# Side-chain swaps in a nanobody against a polyketide cyclase

A tryptophan on a strand stands out in the largely hydrophobic site of this target, a polyketide cyclase from Pseudomonadota. The binder is a 119-residue nanobody that starts with three consecutive CDR3 residues against that ring.

Target sequence: MKEETTFDFNMSALRVWSLISDLRGYARWHPIYRIAGDAERGAEMDVTWLLFKGDRKMTTQMVINRLTKPQLIGWQMGVKGFLTFDERYEIEPIANGVSIHHSVECRGIIGGLVGRMMRKGLRRTMRVQDAAFLALLRRQSRLPGRSMRHHRRPIKPPPPPPGAAND

Starting nanobody: QVQLQESGGGLVQAGGSLRLSCAASERLDENYVMGWYRQAPGKEREFVATIPYSGGAVYADSVKGRFTISRDNAKNTVYLQMNSLKPEDTAVYYCAAILILPFGAVRYWGQGTQVTVSS

Predicted starting complex, target first:
């Protein structure tokens, strides 16, 4: 099961890459993750989750499984073979900036079941992350002497869930 | 953080039945997927069965039709009913609690209970 969003921003691919691939820098903008490592393919590192608006923290492992500068970064979290979440960001140059594709894919023995059960929550969490990243991009575009643009394309909602027979 | 205590293991003849129980130290709310794994001597720990808070259970092919997982959320307890037991079912059985995170999961293990099936 896969949930995905797309939004555009008027910024170079290399500049967006420098922000999304700065994993330690997530502490300054990311609403959910604190990541204790650098982006290297195959690297394992701690990710600390800020749950319930930060009232509870949990530390788990993530593995960088995709890294192609400046186009693609992705990682896997969860319990290998049983339930994993593959999150990735794809940066596509377009005529006026980039198109940023964000996806999370749920896999494993119970990946389909958990994905269906949690689809609404996955979508909400992706919207929160995308809004925070977009806010970061806007702040980085407000440097002195630089023309600023308002975001001209809303963050796309994920596709409707597959047939919802489980309740 | 979650502590799991298995019980109900023991020695049984082939064709017999056992019921395993797993009690959790904390409330098993909708964010927990519960399961059973087993490890035979000299083999890797393998999946047996899992059950979400609501919805259908999932089974390994080797136990489908013989084993039934269930959960009593009010008692924070998970059960594994094992019928038509075979010598190859001999293993240490582990309860597992899988806490579901927004884009992740954490698995907690119990101590294990020995199940021995004699021919």
């Amino acid at each position: 099961m896969k949930e995905e969003t797309t939004f555009d921003f008027n910024m170079s691919a290399l500049r967006v890459w420098s922000l999304i691939s700065d994993l330690r820098g997530y502490a300054r903008w990311h609403p959910i993750y604190r990541i204790a490592g650098d982006a290297e393919r195959g690297a394992e590192m701690d990710v600390t989750w800020l749950l319930f608006k930060g009232d509870r923290k949990m530390t788990t492992q993530m593995v960088i499984n995709r890294l192609t500068k400046p186009q693609l970064i992705g990682w896997q979290m969860g319990v290998k073979g049983f339930l994993t979440f593959d999150e990735r960001y794809e940066i596509e140059p377009i005529a006026n900036g980039v198109s940023i594709h964000h996806s999370v894919e749920c896999r494993g023995i119970i990946g389909g079941l958990v994905g269906r059960m949690m689809r609404k929550g996955l979508r909400r969490t992706m919207r929160v992350q995308d809004a925070a990243f977009l806010a970061l991009l806007r702040r980085q575009s407000r440097l002195p002497g630089r023309s600023m643009r308002h975001h001209r394309r809303p963050i796309k909602p994920p596709p409707p869930p597959p047939g919802a027979a489980n309740d | 953080q979650v502590q799991l205590q298995e019980s109900g293991g023991g020695l049984v003849q082939a064709g017999g039945s056992l019921r395993l129980s797993c009690a959790a130290s904390e409330r098993l709310d909708e964010n927990y997927v519960m399961g059973w794994y087993r490890q035979a001597p000299g083999k890797e720990r393998e999946f047996v069965a899992t059950i979400p808070y609501s919805g259908g259970a999932v089974y390994a092919d080797s136990v489908k039709g013989r084993f039934t997982i269930s959960r009593d959320n009010a008692k924070n307890t998970v059960y594994l009913q094992m019928n038509s037991l075979k010598p190859e079912d001999t293993a240490v059985y582990y309860c597992a609690a899988i806490l579901i995170l927004p884009f992740g999961a954490v698995r907690y293990w119990g101590q294990g209970t020995q199940v021995t099936v004699s021919s």

All structures and binding effects here are computed, not measured. Numbering runs sequentially along each chain, without an antibody scheme. Each variant is made from, and compared with, the baseline: the best design so far.

## P52W+P102V

Q: Is predicted binding stronger or weaker with P52W+P102V?

A: Weaker. In the baseline, CDR2 Pro52 meets target Leu113, and CDR3 Pro102 meets target Trp49 and Leu51. The variant has no reliable pose. Losing two prolines may loosen the loops, but neither swap can be singled out.

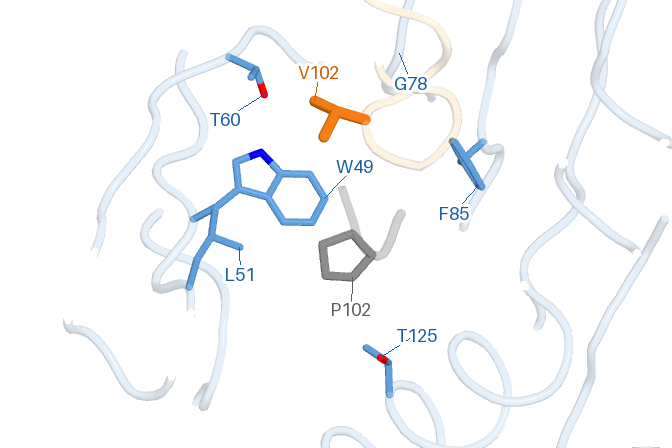
P102V overlaid on the baseline pose near target Trp49 and Leu51, with the old side chain gray, the new one orange and target residues blue. Only one of the repeated predictions is pictured each time, with dashes for its possible hydrogen bonds; some don't hold up in repeat predictions, and the text doesn't count them.

## T50N

Q: What does T50N do to modelled binding strength?

A: It falls sharply. CDR2 Thr50 rests on target Phe82, and with asparagine the binder cannot be placed confidently. A polar amide probably suits that ring less than threonine's branched, methyl-bearing side chain.

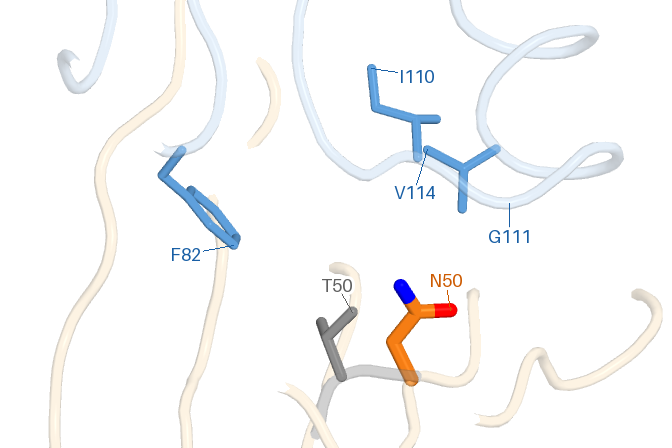
T50N near target Phe82 and Ile110.

## G104Y

Q: Good or bad for predicted binding: G104Y?

A: Very bad. CDR3 Gly104 grazes target Trp49, Met77, Gly78 and Phe85, whereas tyrosine yields no dependable pose. The space is probably too tight for an aromatic ring.

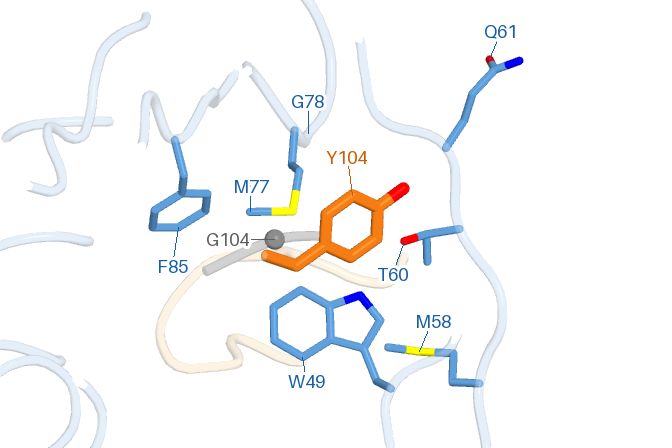
G104Y among target Trp49, Met77, Gly78 and Phe85.

## L99H+P102S

Q: How does L99H+P102S affect the modelled bound state?

A: It is greatly destabilised. In CDR3, Leu99 lies against target Met58, and Pro102 against target Trp49 and Leu51. The variant's placement is uncertain. Added polarity beside these hydrophobic partners may be responsible, though each swap's share is unknown.

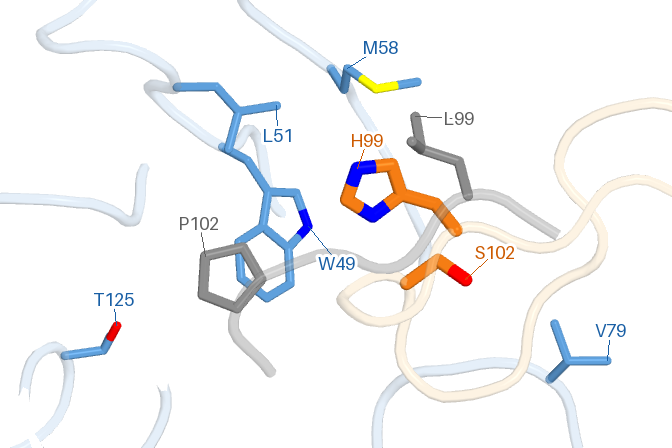
L99H+P102S overlaid on the baseline pose near target Trp49, Leu51 and Met58.

## F103R

Q: Stronger or weaker: which describes predicted binding with F103R?

A: Stronger, and this becomes the baseline. CDR3 Phe103 occupies a pocket between the target's strands and a helix. Arginine keeps contact with target Trp49, Val104, Leu122 and Thr125, adding a salt bridge to Glu87 and hydrogen bonds to Thr125 and Gln129. A long, flexible side chain seems to suit this partly polar pocket better than a rigid ring.

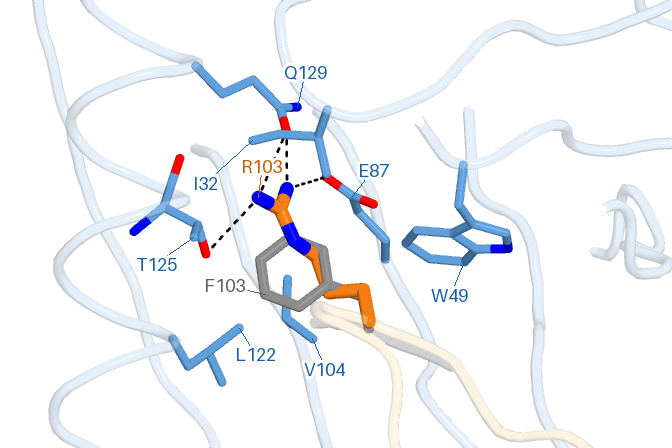
F103R with target Trp49, Glu87, Thr125 and Gln129.

## L101I+R103M

Q: What is the impact of L101I+R103M on computed binding strength?

A: It drops steeply. In CDR3, Ile101 keeps target Trp49 but loses Leu51, Met103 fills the pocket without arginine's polar bonds, and Pro102 leaves target Trp49. Either swap, or their combination, could be responsible.

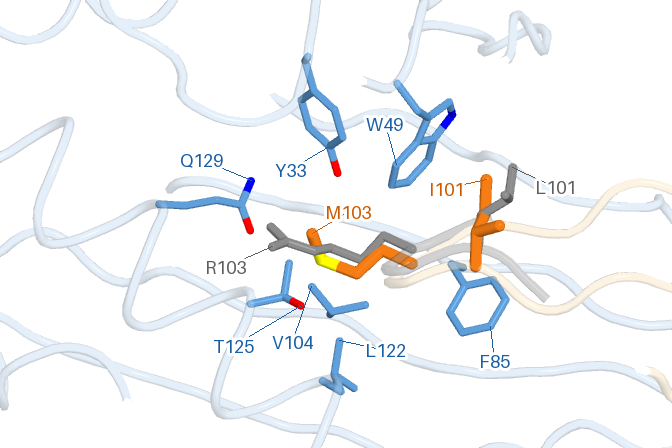
L101I+R103M near target Trp49, Leu122 and Thr125.

## E30D+R103A

Q: Is E30D+R103A expected to be good or bad for binding?

A: Very bad. CDR1 residue 30 only brushes target Met117 before and after. Binder Ala103 touches target Phe85 but gives up arginine's contacts. The emptied pocket is the likelier cause, although the swaps are not separated.

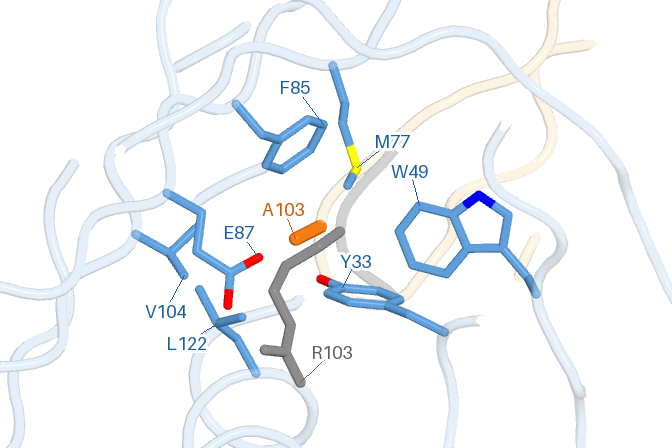
R103A with target Trp49, Phe85 and Glu87.

## L99Q

Q: How would you characterise the predicted bound state after L99Q?

A: Essentially unaltered, so the baseline keeps leucine. Binder Gln99 still lies against target Met58, suggesting that this contact tolerates some polarity. Contacts lost elsewhere, with target Ile109 and Ile110, carry no evident cost.

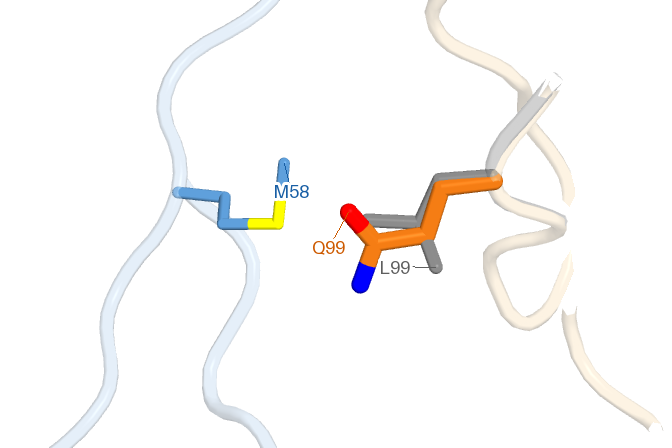
L99Q beside target Met58.

## R103G

Q: Is modelled binding stronger or weaker with R103G?

A: Weaker. Binder Gly103 merely skims the pocket that arginine fills, and neighbouring Pro102 loses target Ile32 and Trp49. An empty pocket and a floppier loop are both plausible costs.

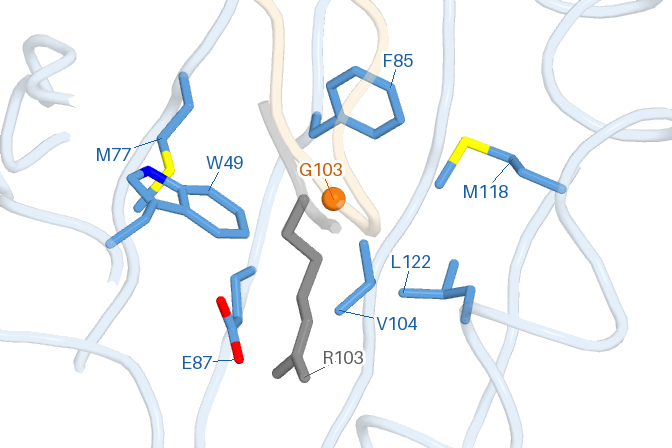
R103G with target Trp49, Glu87 and Leu122.

## N31E+I98V

Q: What happens to predicted binding strength with N31E+I98V?

A: It increases, and both swaps join the baseline. CDR1 Asn31 has no steady partner, whereas Glu31 forms a salt bridge with target Lys53. In CDR3, the smaller Val98 keeps isoleucine's contact with target Phe82. The charge pair may explain the gain, but neither swap is tested alone.

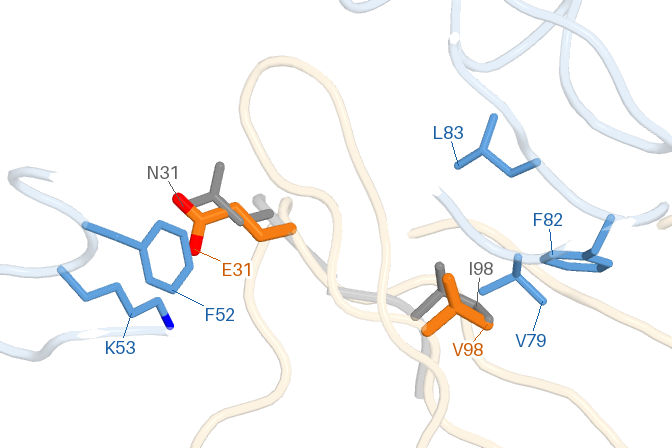
N31E+I98V near target Lys53 and Phe82.

## G104S

Q: Good or bad for computed binding: G104S?

A: Neither, and the baseline stands. Where glycine only grazes the surface, binder Ser104 presses on target Trp49 and hydrogen-bonds to the backbone of Gly78. Binder Val33 loses target Phe82. A small side chain apparently fits, without a net gain.

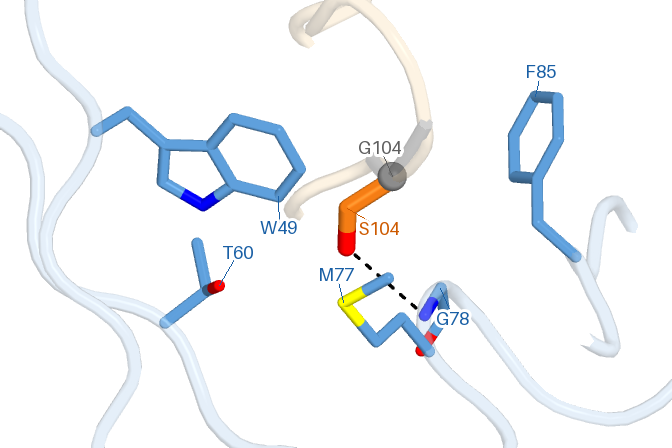
G104S beside target Trp49 and Gly78.

## P52F+G104S

Q: What does P52F+G104S do to the modelled bound state?

A: It is stabilised, and both swaps are carried forward. CDR2 Pro52 hardly reaches target Leu113 in this baseline, while Phe52 covers target Ile110, Leu113, Val114 and Met117. Binder Ser104 meets target Trp49 and Met77 and bonds to Gly78's backbone. Since G104S alone is neutral, the ring on this hydrophobic patch probably supplies the gain, perhaps with serine's help.

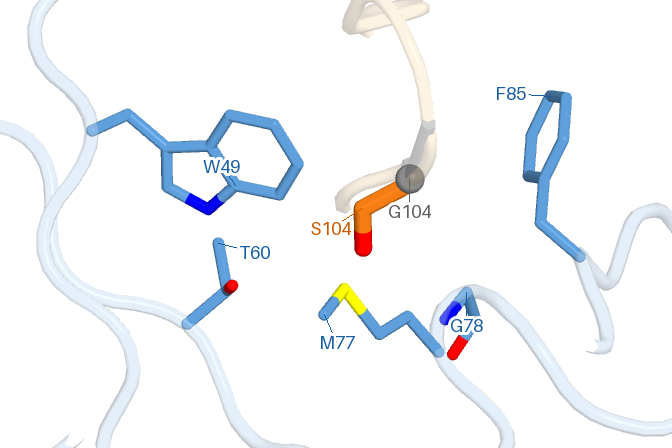
G104S with target Trp49, Met77 and Gly78.

## R103M

Q: Stronger or weaker: how is the R103M variant predicted to bind?

A: Neither; it is about equal, and arginine stays. Binder Met103 loses the salt bridge and hydrogen bonds yet contacts the same target residues, including Glu87, Thr125 and Gln129. Filling the pocket flexibly may therefore matter more than charge. This also casts suspicion on L101I in the earlier pair, though that baseline differs.

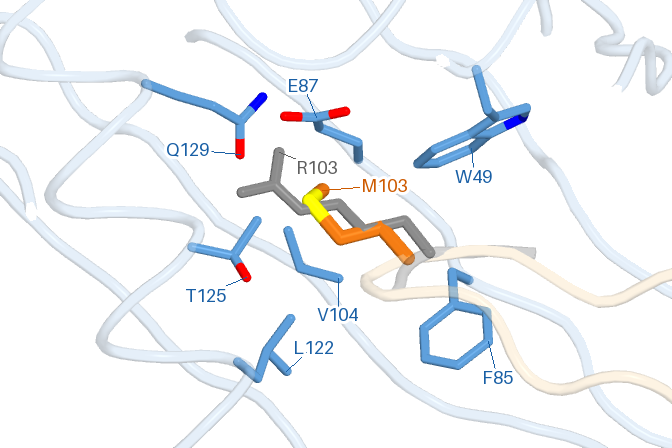
R103M with target Trp49, Glu87, Thr125 and Gln129.

## L101Y+S104F

Q: How does expected binding strength respond to L101Y+S104F?

A: It decreases greatly. Binder Tyr101 trades target Trp49 and Met58 for Leu51. Binder Phe104 loses the bond to target Gly78 and moves against Leu83, Phe85, Val114 and Met118. The whole pose shifts, suggesting that the original fit cannot accommodate this pair of rings.

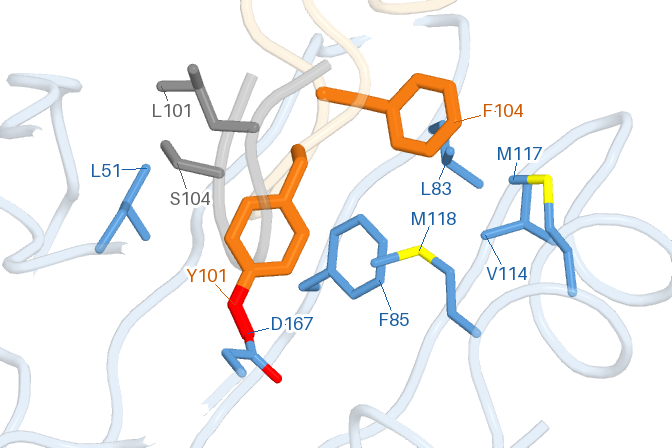
L101Y+S104F near target Leu51, Phe85 and Met118, with the old binder overlaid on the new pose.

## P102L+R103M

Q: Is P102L+R103M good or bad for predicted binding?

A: Bad. Binder Pro102 sits on target Trp49, but Leu102 meets target Met118 instead. Binder Met103 again occupies the pocket without polar bonds. Because R103M alone is neutral on this baseline, the loss points to P102L, perhaps through a change in loop shape.

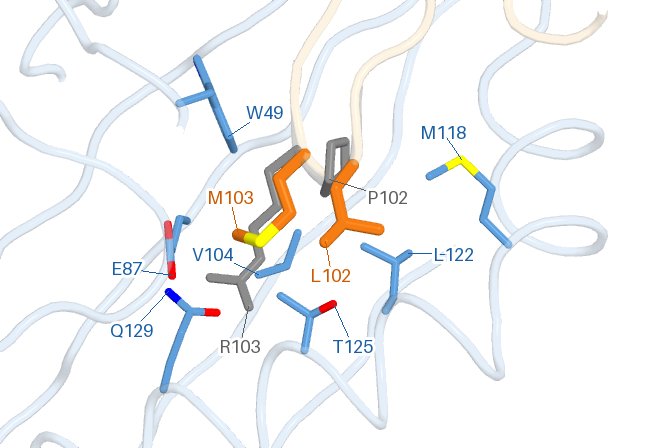
P102L+R103M near target Trp49, Glu87 and Met118.

## R107I

Q: How would you characterise the impact of R107I on the computed bound state?

A: It is strongly destabilised. CDR3 Ile107 keeps arginine's contact with target Val79 and adds Phe82. However, binder Phe47 and Thr50 lose target Phe82, and binder Val33 loses target Ile110. The new contact may disrupt better packing elsewhere, though other contacts also form and the cause remains uncertain.

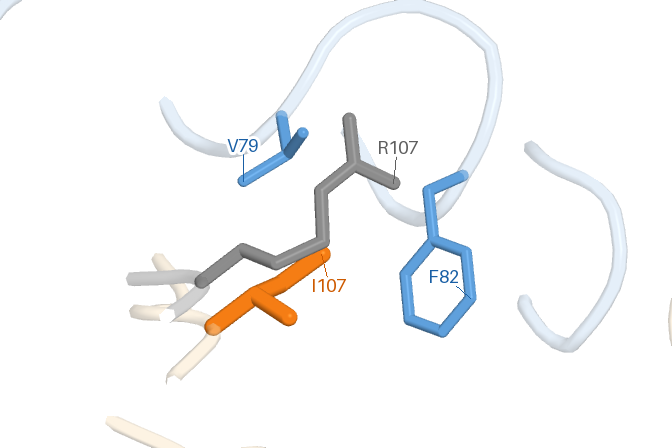
R107I beside target Val79 and Phe82.

## What the target wants

The best design carries N31E+P52F+I98V+F103R+G104S. It has a confidently modelled interface and is predicted to bind far better than the start.

Final nanobody: QVQLQESGGGLVQAGGSLRLSCAASERLDEEYVMGWYRQAPGKEREFVATIFYSGGAVYADSVKGRFTISRDNAKNTVYLQMNSLKPEDTAVYYCAAVLILPRSAVRYWGQGTQVTVSS

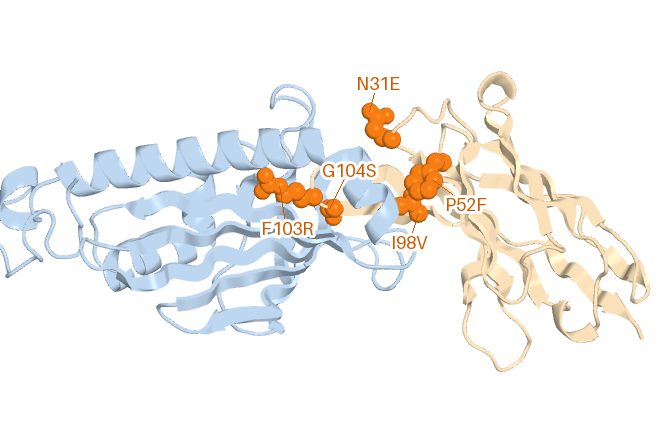
The final complex, with the target pale blue, the binder pale orange and side chains that differ from the start as orange spheres.

The predictions favour a CDR3 gathered around target Trp49: leucine at binder position 101, proline at 102, a long, flexible arginine or methionine at 103, and a small glycine or serine at 104. Position 99 accepts leucine or glutamine.

Around this core, they favour binder Thr50 against target Phe82, binder Phe52 on the hydrophobic patch around target Leu113, and binder Arg107 beside target Val79. Binder Glu31 and Val98 are favoured as a pair, although the salt bridge to target Lys53 is not among the final contacts.

They argue against emptying the pocket that binder position 103 fills, putting an aromatic ring at 104, replacing Pro102, or using asparagine at 50 or isoleucine at 107.